# Fitting a nanobody to a greasy patch ringed with positive charge

The site on our target, an archaeal UPF0033 domain-containing protein, poses a mixed chemical problem. Proline, methionine, valine and alanine form a nonpolar patch where a loop runs into a helix, while lysines and an arginine stand around it. A binder has to cover the first group while accommodating the second.

Target sequence: MSDTYKLECFGLVCPMPVAKTKKELQKMNSGDILIVKGDFGEAAENIKRYVEKHGGEIVKHKVEGDNYYLKIKKL

Starting nanobody: QVQLQESGGGLVQAGGSLRLSCAASGNPVSNYVMGWYRQAPGKEREFVAGIDDDDTYYADSVKGRFTISRDNAKNTVYLQMNSLKPEDTAVYYCAAFSLDVVGGYWGQGTQVTVSS

Predicted starting complex, target first:
Amino acid sequence: MSDTYKLECFGLVCPMPVAKTKKELQKMNSGDILIVKGDFGEAAENIKRYVEKHGGEIVKHKVEGDNYYLKIKKL
Amino acid sequence: QVQLQESGGGLVQAGGSLRLSCAASGNPVSNYVMGWYRQAPGKEREFVAGIDDDDTYYADSVKGRFTISRDNAKNTVYLQMNSLKPEDTAVYYCAAFSLDVVGGYWGQGTQVTVSS
């Protein structure tokens, strides 16, 4: 049974969205899900790059304008 | 509380290099997510590079040309800027952010001017 965590990054400057994602992933167990939302699209790409190098999988990546939604599985 | 002072800015020709320093006092830089930002005249301040422990992050416009690093013993963060272009001309700011609060501590900036 996996847990789902949520992180909102609205109004945060880079690199704080990716830094907060890193901190949340460190608290999670393998198989857990992290949902990240924010309003600066460049952060989404930075988060994706970080996650894929550090034991995570991008399950879903949605962008609408500058708003983004990422669903991340910790591997 | 941390106080930040940037140095190392100046005038350089396109293709040249500069190294910026951000000396910190009051608290160790290792307690913060550290970043470099820049603001050109008439433009909004933009992210350049960040460092959080051993992880580094870069804006796409500087990736491959700029390198952020940290020396905890000197309580200083650096920005090595190579292959400089006129569009890199800006005031460069160092900032320190805590993971648990919004906002941060900012230096006063150092001017970098890249002539063509």

Every structure and binding effect here is a computational prediction, not a measurement. Numbering is sequential along each chain, with no antibody scheme. Mutations are always in the binder, and each mutant is compared with the baseline, the best design so far.

At the start, the binder's three variable loops cover the patch with Val33 (CDR1), Tyr57 (CDR2), and Phe97 and Leu99 (CDR3). Its Asp52, Asp53 and Asp55, in CDR2, all form salt bridges with target Lys22.

## Leucine in place of Val33, valine in place of Leu99, glutamate in place of Asp100

Would these mutations make the binder better?

Result: Probably not; it looks far worse. In the baseline, Val33 rests on target Pro15, Met16 and Ala19, Leu99 on target Ala19, Lys20 and Lys23, and Asp100 grazes that last lysine. The mutant has no reliable placement, so even conservative changes may spoil the fit.

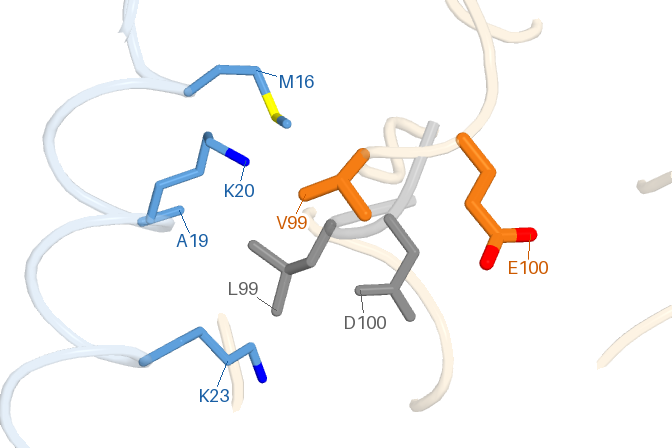
Valine in place of Leu99 and glutamate in place of Asp100 (old side chains gray, new orange), with target Met16, Ala19, Lys20 and Lys23 in blue. These views use one predicted model apiece and draw its polar contacts as dashes; a bond that most other predictions lack is treated as absent in the text.

## Serine in place of Asn31, glycine in place of Asp53, aspartate in place of Ser98

Does this mutant outperform the baseline?

Result: No; it is predicted to underperform badly. Asn31 has no steady contact and Ser98 only brushes target Met16, while Asp53 pairs with target Lys22. That salt bridge is removed, but without a dependable model of the complex the cause stays open.

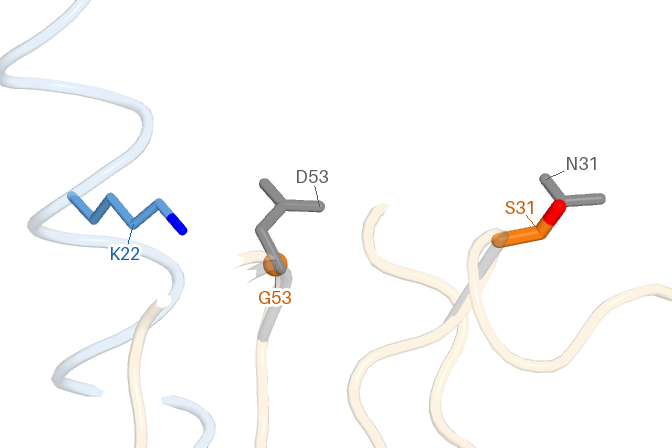
Glycine in place of Asp53 and serine in place of Asn31, overlaid on the baseline pose with target Lys22.

## Asparagine in place of Gly50, serine in place of Asp53, isoleucine in place of Phe97

What is the verdict on this trio?

Result: Strongly detrimental in the prediction, with no clear binding position. Gly50 lies just beside target Pro15, where a side chain may not fit, and isoleucine lacks the flat ring that Phe97 lays on target Met16.

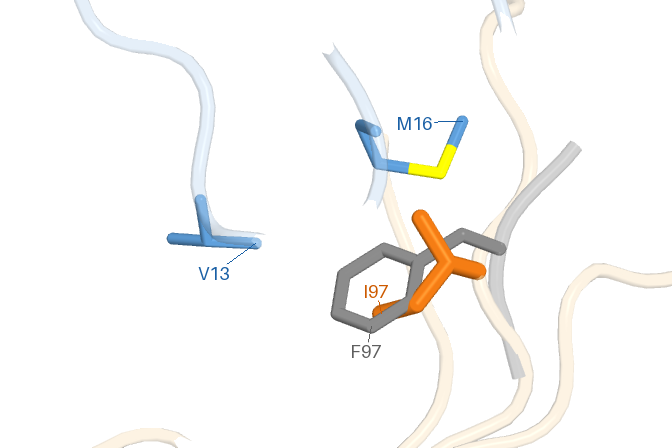
Isoleucine in place of Phe97, overlaid on the baseline pose with target Val13 and Met16.

## Tyrosine in place of Asp52, histidine in place of Phe97

Does this pair make the binder less effective?

Result: Yes, it is predicted to be far less effective. It removes a salt bridge to target Lys22 and changes the ring against target Met16. No trustworthy pose emerges, and neither mutation can be blamed alone.

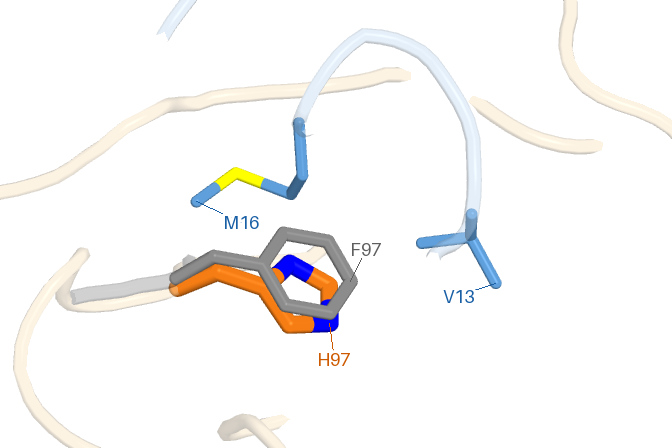
Histidine in place of Phe97, overlaid on the baseline pose with target Val13 and Met16.

## Arginine in place of Asn31, asparagine in place of Asp52, aspartate in place of Ser98

How do these mutations affect affinity?

Result: Predicted affinity drops sharply. Asparagine keeps the size of Asp52 but loses its charge, perhaps giving up attraction to target Lys22 for little in return. The mutant's own contacts are uncertain.

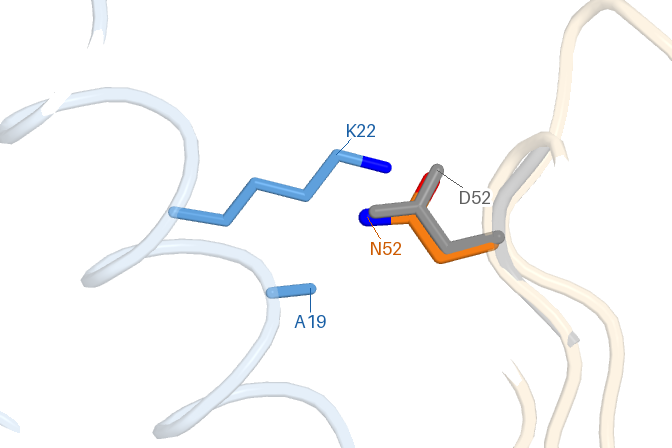
Asparagine in place of Asp52, overlaid on the baseline pose with target Ala19 and Lys22.

## Tryptophan in place of Asp52, histidine in place of Tyr58, arginine in place of Ala59

Does this mutant retain, exceed or fall short of the baseline's binding?

Result: It roughly retains the predicted binding, and the baseline stays. Trp52 trades the salt bridge for packing against target Ala19 and Lys22, while positions 58 and 59 make no lasting contact before or after. Lysine's charge sits on a long hydrocarbon stem, so covering it may compensate for the lost pairing.

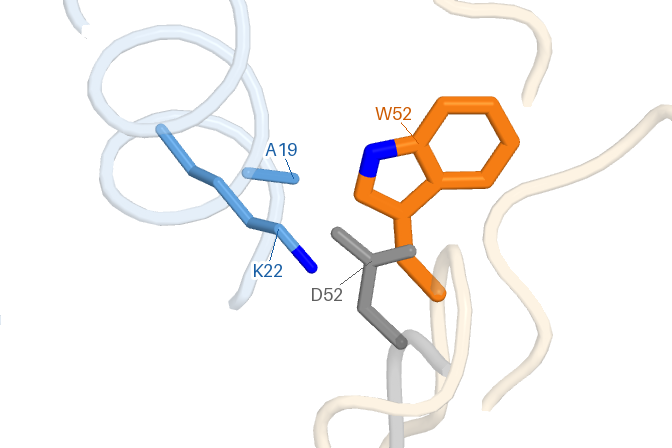
Tryptophan in place of Asp52, with target Ala19 and Lys22.

## Glutamate in place of Asp55, leucine in place of Tyr57

Would these two improve the binder?

Result: Probably not; it looks worse. The acid that pairs with target Lys22 grows by one carbon, and the ring covering target Pro15 and Val18 disappears. Either could matter, as the mutant cannot be placed with confidence.

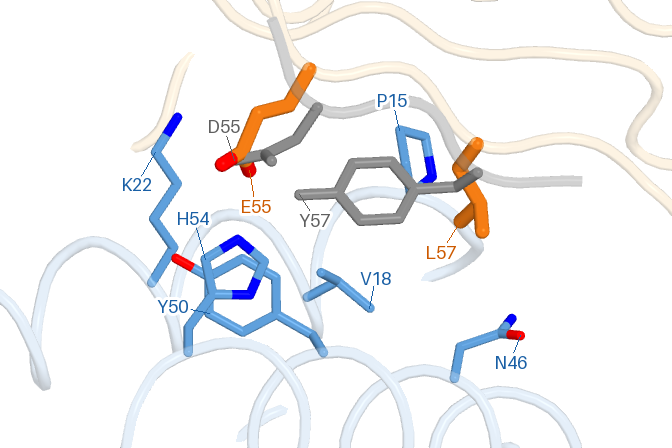
Leucine in place of Tyr57 and glutamate in place of Asp55, with target residues including Pro15, Val18 and Lys22.

## Isoleucine in place of Val33, phenylalanine in place of Ser98, asparagine in place of Leu99

Is it fair to say this mutant beats the baseline?

Result: No; its computed performance is far poorer, and its pose is unresolved. Polar asparagine may be ill suited to target Ala19 and the lysine stems that Leu99 covers, while added bulk at 33 and 98 could crowd target Met16.

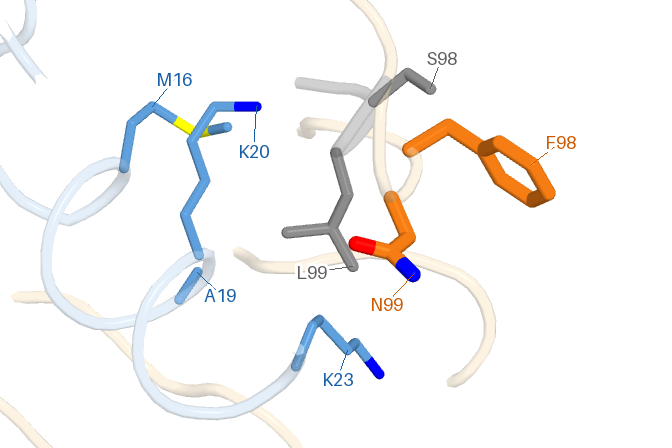
Asparagine in place of Leu99 and phenylalanine in place of Ser98, with target Met16, Ala19, Lys20 and Lys23.

## Tyrosine in place of Asp52, leucine in place of Tyr57, phenylalanine in place of Leu99

What is the verdict here?

Result: Predicted to be beneficial, so all three mutations enter the baseline.

Tyr52 gives up the salt bridge and backbone hydrogen bond to target Lys22 but spreads across target Pro15, Val18, Ala19 and Lys22. Leu57 keeps target Pro15 and exchanges Val18 for Asn46. Phe99 adds target Met16 to the residues leucine covered, though it loses a backbone hydrogen bond to target Lys20. Binder Asp55 also now leans on target Lys22.

Fuller burial of the patch is a plausible reason. Tyr52 and Leu57 each appeared in a poorer mutant earlier, and may complement each other here, with the tyrosine taking over target Val18.

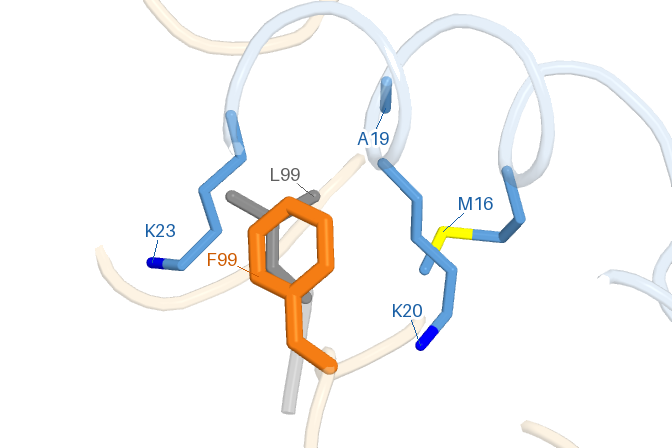
Phenylalanine in place of Leu99, with target Met16, Ala19, Lys20 and Lys23.

## Leucine in place of Gly50, threonine in place of Asp53

Do these mutations weaken the binder?

Result: Yes, severely, according to the prediction. Threonine cannot keep Asp53's salt bridge to target Lys22, and leucine may be too large for the space beside target Pro15. There is no settled pose to separate these possibilities.

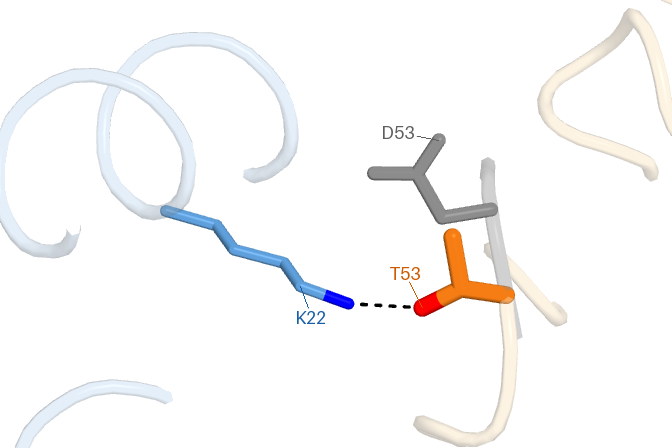
Threonine in place of Asp53, overlaid on the baseline pose with target Lys22.

## Arginine in place of Asn31, glycine in place of Asp53, asparagine in place of Asp100

What happens to affinity?

Result: Predicted affinity increases, and this becomes the baseline. Gly53 only skims target Lys22, so that salt bridge is dispensable here. Tyr52 gains a backbone hydrogen bond to the same lysine, while Asp55 stops packing against it. Glycine's flexibility may let the loop settle differently. Positions 31 and 100 have no stable contacts in either design, so any contribution from them is unexplained.

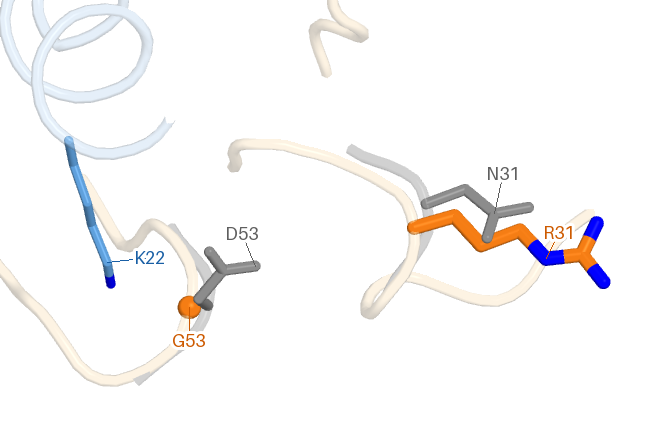
Glycine in place of Asp53 and arginine in place of Asn31, with target Lys22.

## Aspartate in place of Gly53, tryptophan in place of Phe99

Does this mutant outdo the baseline?

Result: No; it is expected to underperform. Asp53 forms salt bridges with target Lys22 and Lys23, and Asp55 regains its packing, but Tyr52 loses its backbone hydrogen bond. Trp99 gains one to target Lys20 while letting go of target Met16. Exposed salt bridges compete with water and may not repay these losses.

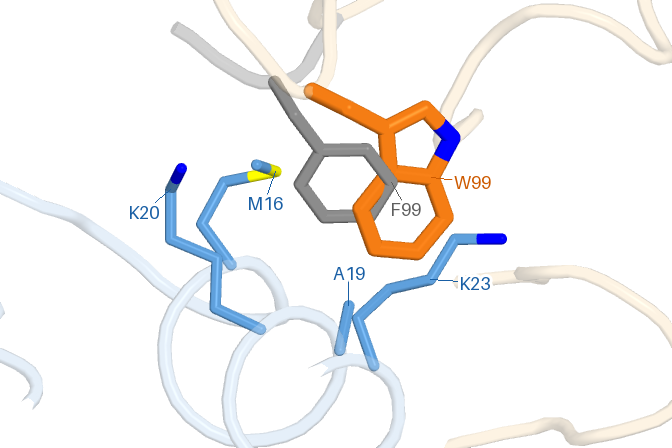
Tryptophan in place of Phe99, with target Met16, Ala19, Lys20 and Lys23.

## Histidine in place of Tyr52, glutamine in place of Leu57

Would this pair make a better binder?

Result: Probably not; it looks much worse, with no convincing pose. Both original side chains cover target Pro15, and Tyr52 also covers target Val18 and Ala19. More polar replacements probably suit this surface poorly.

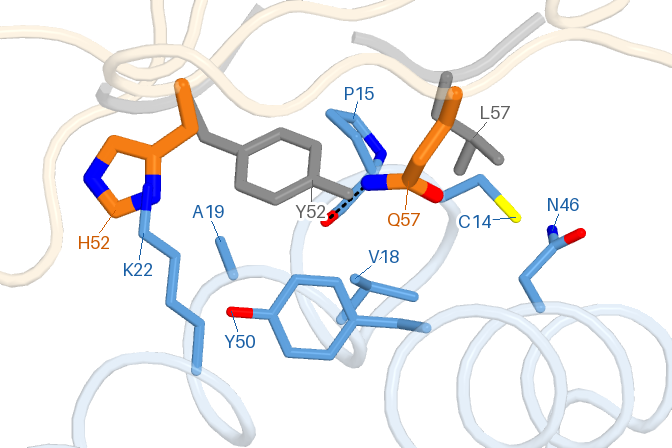
Histidine in place of Tyr52 and glutamine in place of Leu57, with target residues including Pro15, Val18, Lys22 and Asn46.

## Glutamate in place of Gly50, leucine in place of Phe97, aspartate in place of Ser98

What is the verdict on these three?

Result: Highly detrimental, as modelled. The mutant's position is uncertain, but glutamate could force a charge against nonpolar target Pro15, and leucine removes the ring lying on target Val13 and Met16.

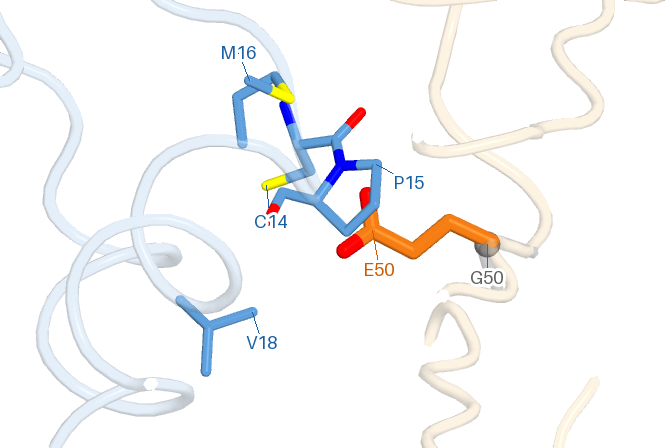
Glutamate in place of Gly50, overlaid on the baseline pose with target Cys14, Pro15, Met16 and Val18.

## Tryptophan in place of Gly50, glutamine in place of Gly53, lysine in place of Leu57

Do these changes leave the binder less effective?

Result: Yes, predicted binding is far weaker, and no firm pose is found. CDR2 loses two glycines, and a charge replaces the leucine on target Pro15 and Asn46. Crowding and repulsion from the positive rim are both plausible.

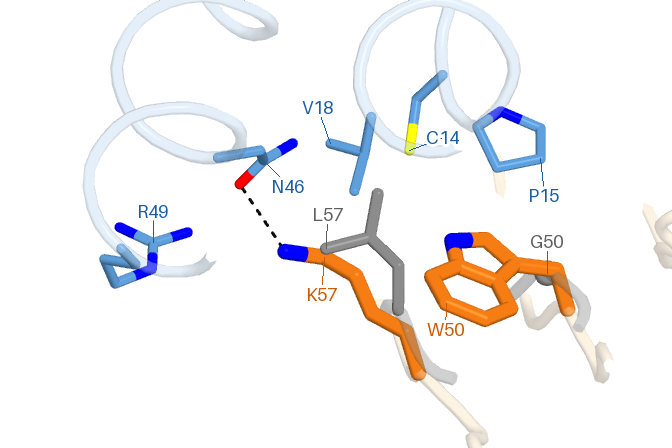
Lysine in place of Leu57 and tryptophan in place of Gly50, with target residues including Pro15, Asn46 and Arg49.

## Phenylalanine in place of Tyr52, aspartate in place of Ser98, leucine in place of Phe99

Does this mutant match, exceed or fall short of the baseline?

Result: It about matches it in predicted binding and is not carried forward. Phe52 keeps all of tyrosine's contacts, suggesting that the hydroxyl matters little. Leu99 covers the same residues as phenylalanine, and Asp98, like serine, hardly reaches target Met16. New hydrogen bonds from binder Leu99, Asp55 and Asn100 to target Lys20, Tyr50 and Lys23, respectively, bring no evident net gain.

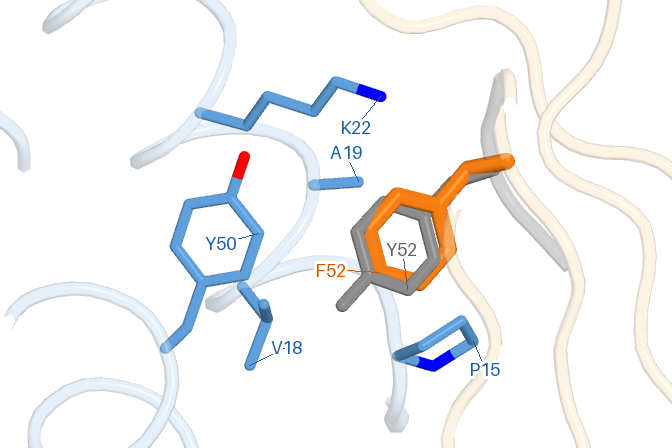
Phenylalanine in place of Tyr52, with target Pro15, Val18, Ala19, Lys22 and Tyr50.

## Phenylalanine in place of Tyr52, glutamate in place of Asp55, arginine in place of Phe97

How does affinity respond?

Result: Computed affinity falls steeply, and the complex is poorly defined. Phe52 is tolerated in the previous mutant, so suspicion falls on arginine's charge near target Val13 and Met16, or on the longer acid facing target Lys22.

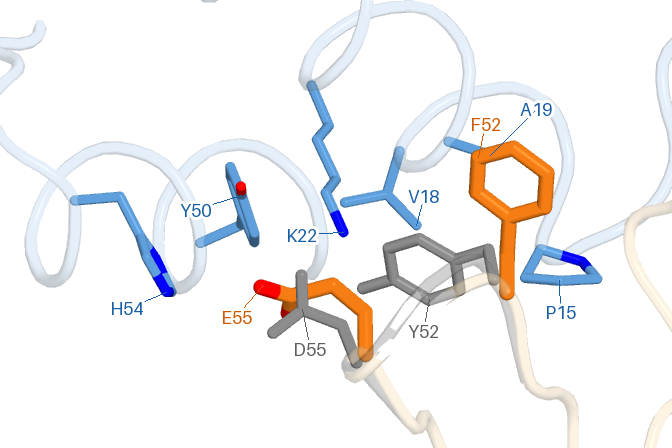
Phenylalanine in place of Tyr52 and glutamate in place of Asp55, overlaid on the baseline pose with target residues including Val18, Lys22 and Tyr50.

## Arginine in place of Tyr52, lysine in place of Asp55, tyrosine in place of Leu57

Does this mutant keep pace with the baseline, pass it or fall short?

Result: It is predicted to fall far short. Tyr57 restores a starting residue, but the other mutations turn two partners of target Lys22 into positive charges. Repulsion is a reasonable inference, though no reliable pose confirms it.

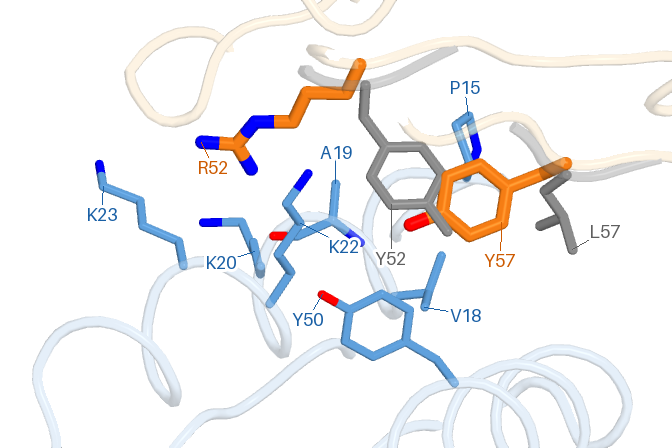
Arginine in place of Tyr52 and tyrosine in place of Leu57, overlaid on the baseline pose with target residues including Pro15, Val18 and Lys22.

## Histidine in place of Phe97, methionine in place of Ser98

What is the verdict on this pair?

Result: Beneficial in the prediction, and both are kept. His97 stays against target Met16 but loses target Val13, and Met98 grazes target Met16 just as serine did. These contacts do not explain the gain. His97 with Tyr52 fares very poorly in the starting design, so the surrounding residues appear to matter.

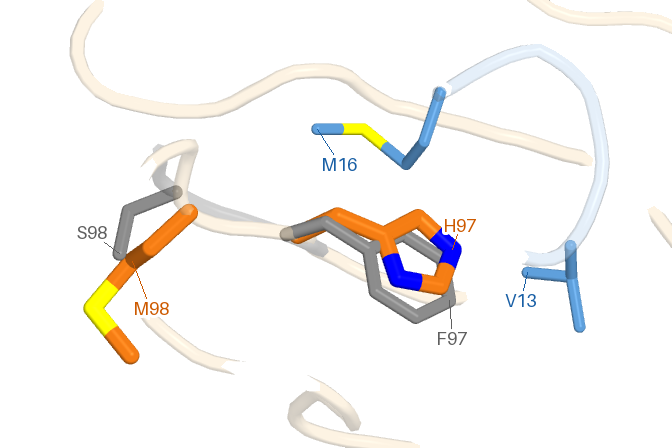
Histidine in place of Phe97 and methionine in place of Ser98, with target Val13 and Met16.

## What this target wants from a binder

This last mutant is the best overall and is predicted to bind far better than the start. It carries Arg31, Tyr52, Gly53, Leu57, His97, Met98, Phe99 and Asn100.

Final sequence: QVQLQESGGGLVQAGGSLRLSCAASGNPVSRYVMGWYRQAPGKEREFVAGIYGDDTLYADSVKGRFTISRDNAKNTVYLQMNSLKPEDTAVYYCAAHMFNVVGGYWGQGTQVTVSS

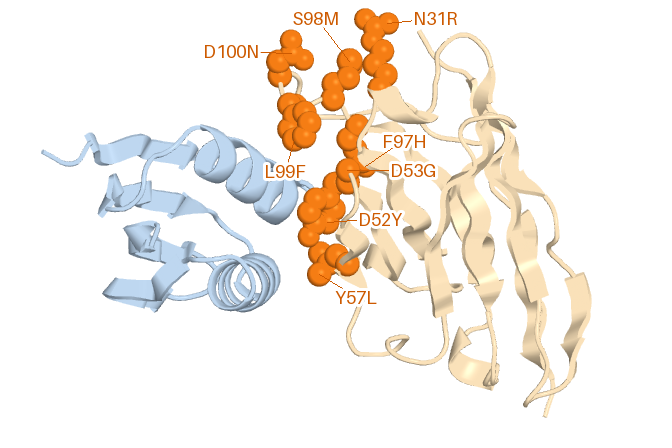
The final complex, with the target pale blue, the binder pale orange and side chains that differ from the start as orange spheres.

The predictions favor broad coverage of the nonpolar patch and the lysine stems. That means tyrosine or phenylalanine at binder position 52, over target Pro15, Val18, Ala19 and Lys22, and phenylalanine or leucine at 99, over target Met16, Ala19, Lys20 and Lys23. Binder Val33, Leu57 and a histidine or phenylalanine ring at 97 complete the cover.

At the rim, the favored design keeps Asp55 paired with target Lys22, with a flexible glycine nearby at 53. Its framework contributes too, though no mutant tests these residues: Asp60 pairs with target Arg49, Phe47 covers target Cys14 and Pro15, and Tyr37 hydrogen-bonds to the backbone of target Cys14.

The predictions disfavor replacing binder Gly50, Val33 or Asp55. They also disfavor asparagine, histidine or arginine at 52, glutamine or lysine at 57, isoleucine, leucine or arginine at 97, and valine, asparagine or tryptophan at 99. Every mutant combines several mutations, so these are patterns rather than isolated effects. Across them, a well-fitted nonpolar surface appears to count for more than extra salt bridges.